Side-chain choices in a nanobody against an XRE family regulator

The target is a bacterial transcriptional regulator of the XRE family, a group of helix-turn-helix DNA-binding proteins.

Target sequence: MEKKQANSIKWRFGKAIRRRRRELDLTQEQLAERAELHRSYLATIETGDRNPSLENIEKLAKALDISIADFFAQYNIESSDEA

Starting nanobody, 126 residues: QVQLQESGGGLVQAGGSLRLSCAASGRTSRIYAMGWYRQAPGKEREFVATIGGYVITDYADSVKGRFTISRDNAKNTVYLQMNSLKPEDTAVYYCAATNRLLGLRGLRNPGGMDYWGQGTQVTVSS

The site on the target combines helical residues, including Arg20, Glu23, Leu24, Arg34, Lys62, Asp70 and Gln74, with loop residues such as Asp25, Asp65, Ile66 and Ser67. Numbering is sequential along each chain and follows no antibody scheme. Nothing here comes from an experiment: structures and binding effects alike are computed.

We begin with the starting nanobody as the current lead. The model cannot place it reliably on the target, so its Ile56, in the binding loop CDR2, has no assignable partners. How does I56Y change affinity? It probably lowers it. The tyrosine variant has no dependable placement either, so contacts cannot tell us why.

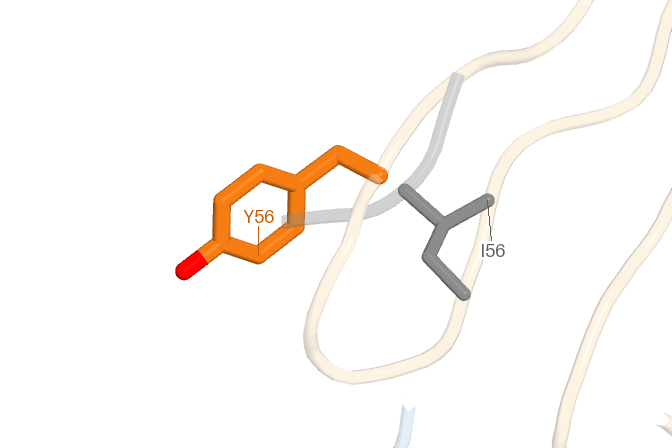
I56Y in overlay, with the old side chain gray and the new one orange; target residues, blue elsewhere, are too distant to draw. Only one of the repeated predictions is pictured each time, with dashes for its possible hydrogen bonds; the text counts only contacts that most of the models share.

The binder's Leu104, in CDR3, likewise has no known partners. Is binding better after L104Y, or not? It is predicted to be worse. The pose stays uncertain, and we keep leucine.

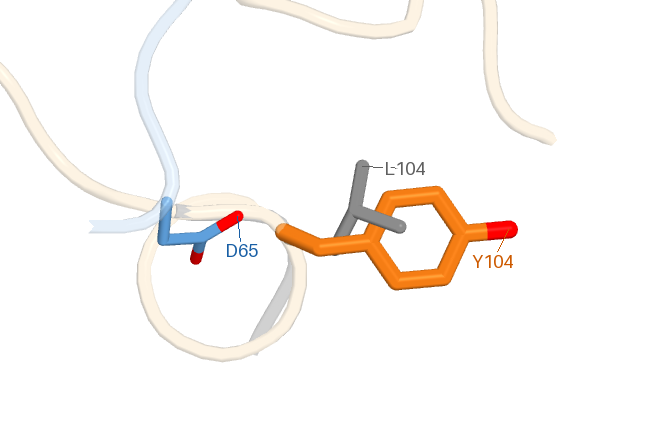
L104Y in overlay, near target Asp65.

In CDR1, the contacts of the binder's Tyr32 are equally unclear. What happens if we go with Y32N? Very little: predicted binding is roughly unchanged. Neither version docks convincingly, so this says little about the ring's value in a formed interface. Tyrosine stays.

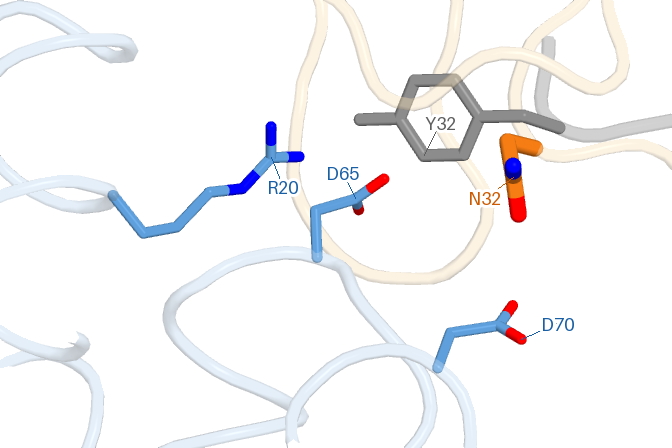
Y32N with target Arg20, Asp65 and Asp70.

Return to the binder's Leu104, still without defined contacts. How would you judge L104W? Modelled affinity decreases, and the placement remains unresolved. Both aromatic replacements trail leucine, perhaps because their rings are too bulky.

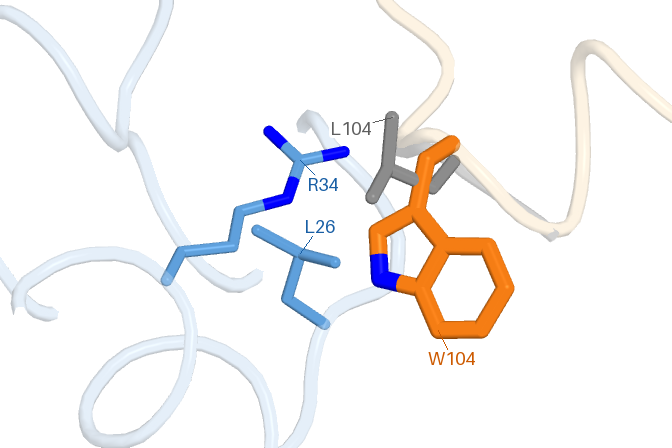
L104W in overlay, near target Leu26 and Arg34.

The binder's Leu101, also in CDR3, has no assignable contacts. Should we worry about L101I, or welcome it? Welcome it: predicted binding improves greatly, and this becomes the current lead. A credible pose appears, with Ile101 against the target's Ile66 and Gln74. Isoleucine is the same size as leucine but branches nearer the backbone, so the gain plausibly comes from fit or loop shape.

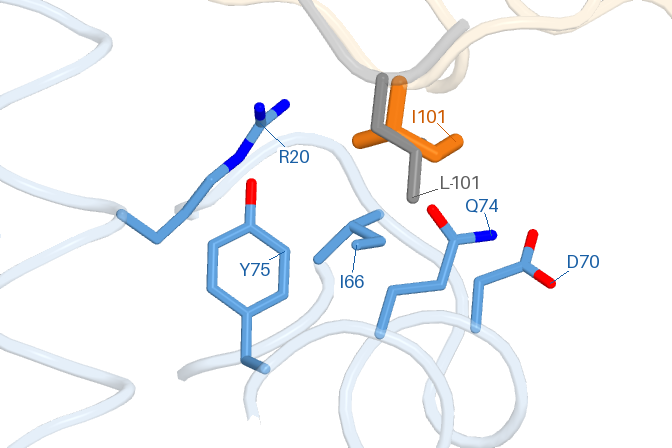
L101I with target Ile66, Asp70 and Gln74.

In this pose, the binder's Gly52, in CDR2, just grazes the target's Asp65. What would you expect G52N to do, if anything? It probably weakens binding severely. The model can no longer settle on a pose, suggesting that the loop benefits from glycine's small size or backbone freedom.

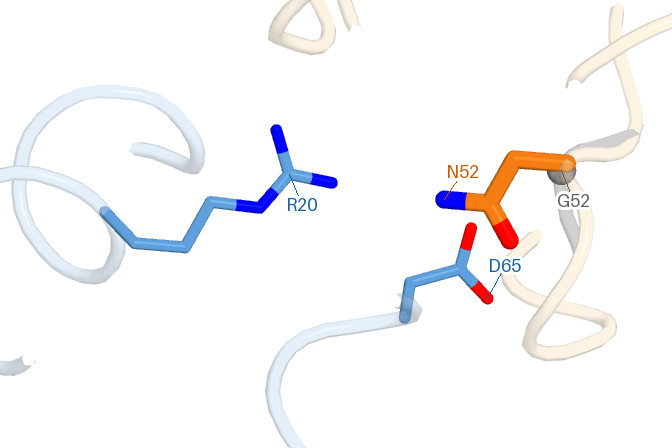
G52N overlaid on the earlier pose, with target Arg20 and Asp65.

The binder's Arg105, in CDR3, forms a salt bridge with the target's Asp25. How does R105K change affinity? It probably leaves it about the same. Lysine keeps the charge but finds no lasting partner, so that bridge seems to contribute little. We retain arginine.

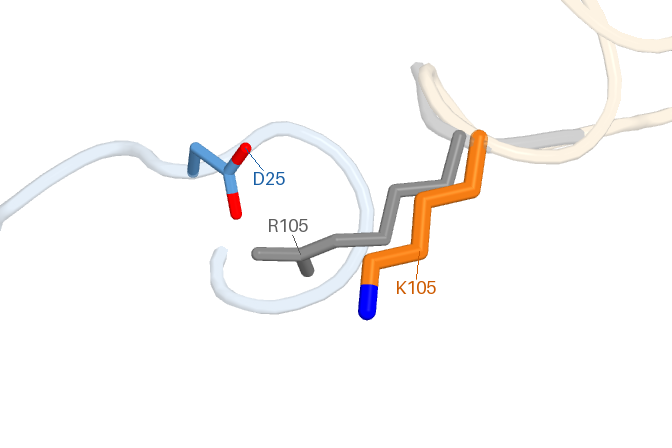
R105K with target Asp25.

The binder's Ile56 now rests against the target's Leu24 and Asp65, and its backbone hydrogen-bonds to that aspartate. Is binding better after I56N, or not? It is predicted to be far worse, and the docking becomes unreliable. A polar amide is presumably a poor substitute for hydrocarbon beside Leu24.

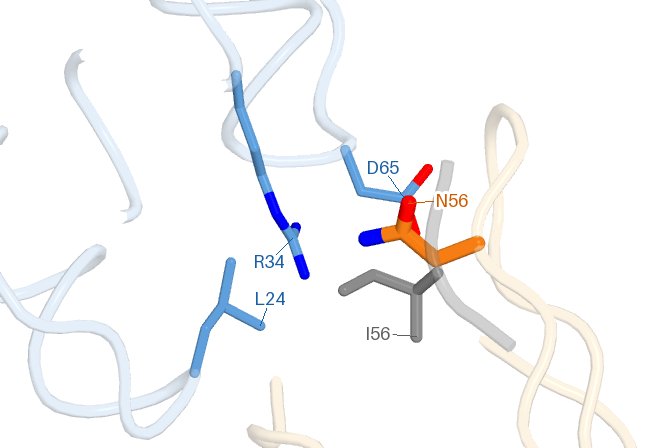
I56N with target Leu24, Arg34 and Asp65.

In the current lead, Tyr32 hydrogen-bonds to the target's Arg20 and to both the side chain and backbone of Asp65. What happens if we go with Y32D? Computed binding gets much weaker, with no trustworthy pose. Aspartate is probably too short for those bonds and may repel Asp65. The harmless asparagine substitution came in a design with no settled interface to lose.

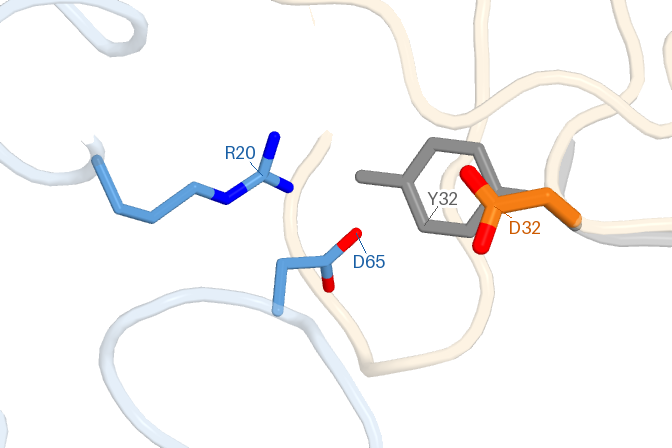
Y32D overlaid on the earlier pose, with target Arg20 and Asp65.

Consider again the binder's Gly52, brushing the target's Asp65. What is your assessment of G52A? Predicted affinity decreases sharply, and the placement turns uncertain. A single methyl group is enough, which suggests tight space or a backbone shape that favors glycine.

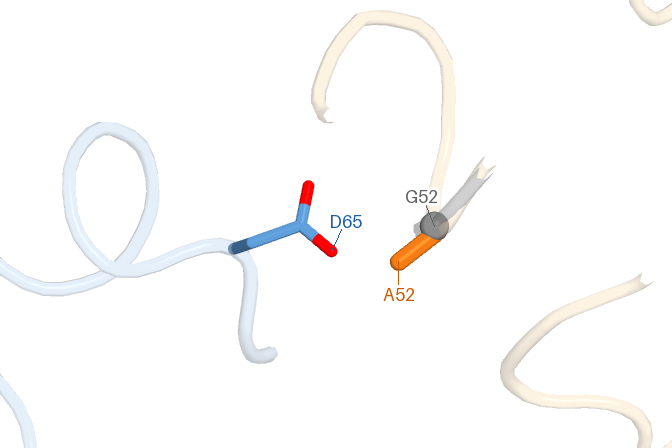
G52A overlaid on the earlier pose, with target Asp65.

The binder's Gly103, in CDR3, lightly contacts the target's Arg20, Glu23 and Leu24. Should G103L concern us, or not? It should: binding is predicted to worsen greatly. No clear pose remains, possibly because leucine crowds the target helix or distorts the CDR3 turn.

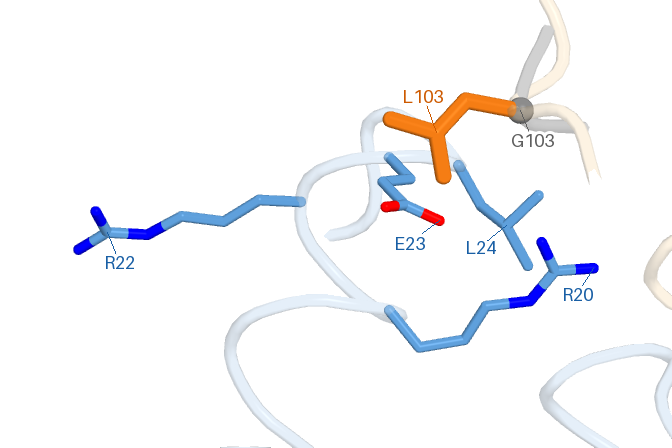
G103L overlaid on the earlier pose, with target Arg20, Glu23 and Leu24.

Next door, the binder's Leu102 hydrogen-bonds through its backbone to the target's Arg20. What would you expect from L102K? It probably weakens binding a great deal, leaving the model unsure where the nanobody sits. Lysine offers the same backbone, but its positive charge may be unwelcome near Arg20.

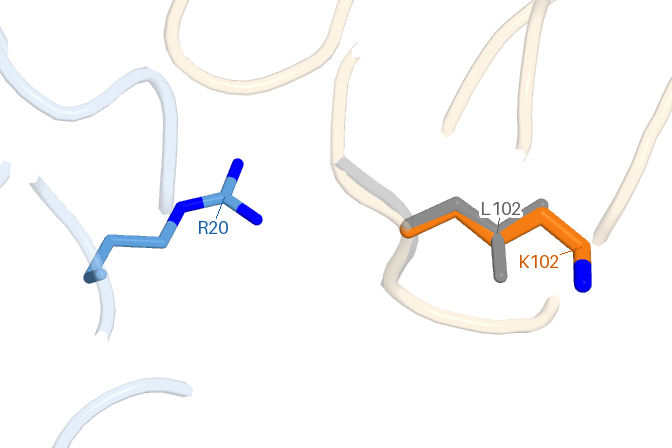
L102K overlaid on the earlier pose, with target Arg20.

In CDR2, the binder's Gly53 makes a backbone hydrogen bond to the target's Asp65. How does G53L change affinity? It probably raises it, and the mutation joins L101I in the current lead. Leu53 keeps the bond and lies against the target's Asp65, Ile66 and Ser67, although the binder's Tyr54 loses touch with Ser67. Covering more of this target loop apparently outweighs that loss.

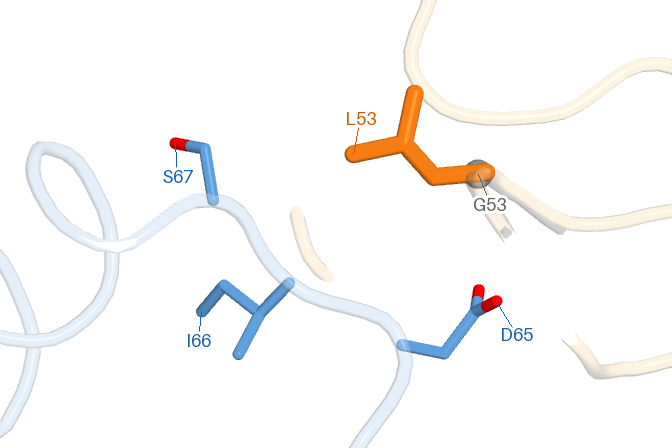
G53L with target Asp65, Ile66 and Ser67.

The binder's Val55, also in CDR2, leans on the target's Asp65 and bonds to it through the backbone. Is binding better after V55G, or not? Better, the model predicts, so the current lead takes this mutation too. Gly55 keeps only the hydrogen bond. The binder's Ile56 gains contact with the target's Arg34 but loses its backbone bond to Asp65, and the binder's Leu53 stops packing against Asp65. Glycine may let the loop settle with less strain, though the contacts alone do not explain the gain.

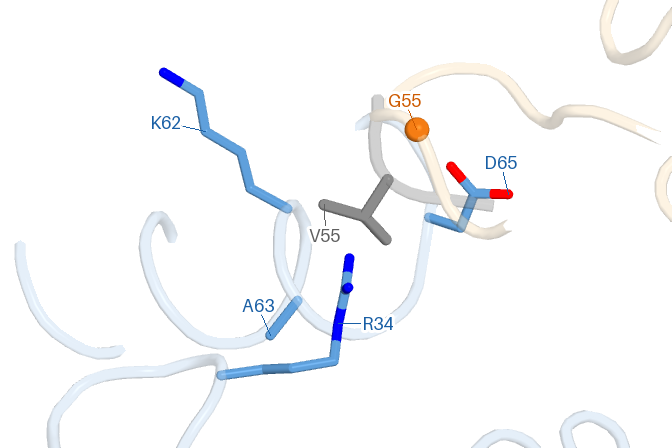
V55G with target Arg34, Lys62, Ala63 and Asp65.

In this altered loop, the binder's Gly52 still skims the target's Asp65. What happens if we go with G52F? Predicted binding gets weaker. Phe52 meets the target's Leu24 and Asp65, and the binder's Ile56 regains its backbone bond. However, the binder's Leu53 leaves the target's Ile66 and Ser67, and its Tyr32 loses a bond to Asp65. The ring seems to fit at its neighbors' expense, so glycine stays.

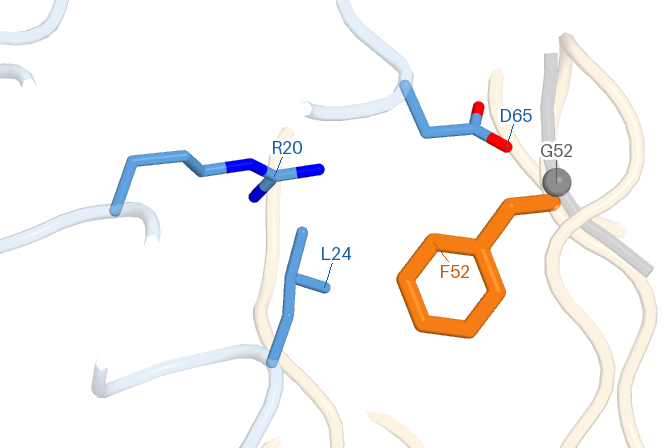
G52F with target Arg20, Leu24 and Asp65.

Entering this round, the binder's Ile56 touches the target's Leu24, Arg34 and Asp65. How would you evaluate I56V? Modelled affinity decreases. Valine retains Arg34 and Asp65 but no longer reaches Leu24, while the binder's Tyr32 and Gly55 each lose a bond to Asp65. One carbon less probably leaves the hydrophobic contact incomplete.

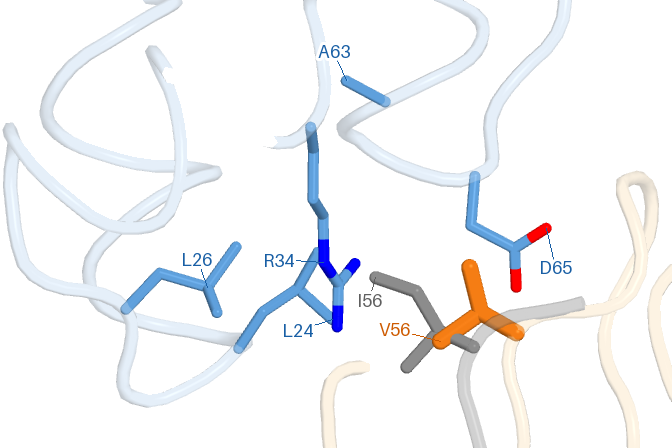
I56V with target Leu24, Arg34 and Asp65.

Take the same binder residue, Ile56, with the same partners. Should we worry about I56L, or welcome it? Neither: it seems to leave predicted binding alone, and isoleucine stays. Leucine reaches the target's Leu24, Arg34 and Asp65, suggesting that aliphatic reach matters more than branching here. The binder's Tyr32 again loses a bond to Asp65, so that loss alone is unlikely to explain valine's result.

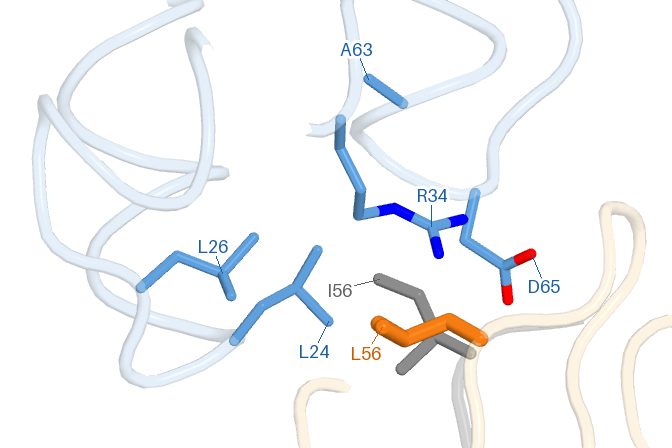
I56L with target Leu24, Arg34 and Asp65.

The binder's Ile101 now nestles against the target's Ile66, Asp70 and Gln74. What would you expect I101W to do? It probably weakens binding drastically, and no reliable pose survives. A spot that distinguishes isoleucine from leucine is likely too closely fitted for an indole ring.

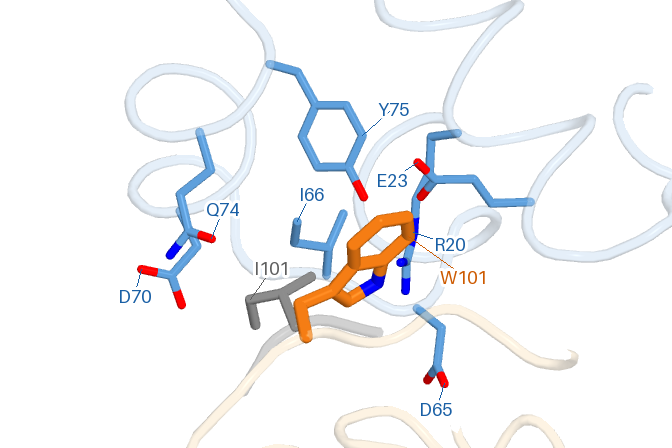
I101W overlaid on the earlier pose, with target Ile66, Asp70 and Gln74.

The best design overall is G53L/V55G/L101I. It is predicted to bind far better than the start, with moderate confidence in the modelled interface.

Final sequence: QVQLQESGGGLVQAGGSLRLSCAASGRTSRIYAMGWYRQAPGKEREFVATIGLYGITDYADSVKGRFTISRDNAKNTVYLQMNSLKPEDTAVYYCAATNRILGLRGLRNPGGMDYWGQGTQVTVSS

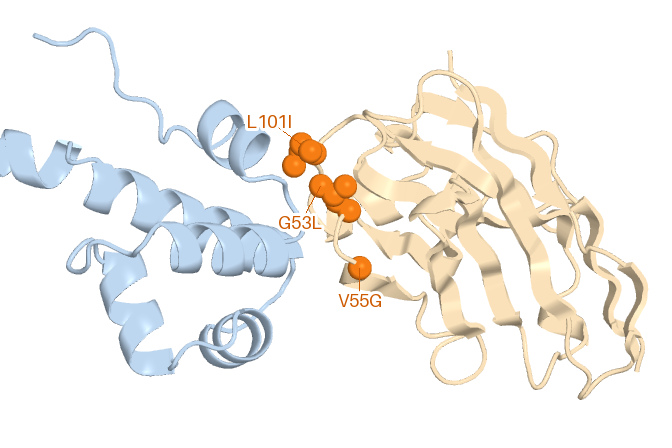
The final complex, with the target pale blue, the binder pale orange and the G53L/V55G/L101I changes as orange spheres.

What, then, does this target want from a binder? The predictions favor surrounding its Asp65 with hydrogen bonds, from the backbone of binder residues 53 to 55 and from the binder's Tyr32, which also engages the target's Arg20. Around these, they favor aliphatic binder side chains of the appropriate shape: isoleucine at 101 against the target's Ile66, Asp70 and Gln74, leucine at 53 over Ile66 and Ser67, and isoleucine or leucine at 56 reaching Leu24 and Arg34. Glycine is preferred at binder positions 52, 55 and 103.

The modelled interface also uses the binder's Tyr54, never varied, against the target's Lys62, Asp65 and Ile66. The backbones of the binder's Leu102 and Leu104 bond to the target's Arg20 and Glu23 respectively, and Leu104 covers the target's Leu24 and Asp25.

On the binder, the predictions argue against aromatic rings at 101 and, less certainly, at 56 and 104, against short or polar residues at 56, and against adding side chains at 52 or 103. They also disfavor placing like charges together, as with aspartate at 32 near the target's Asp65 or lysine at 102 near its Arg20.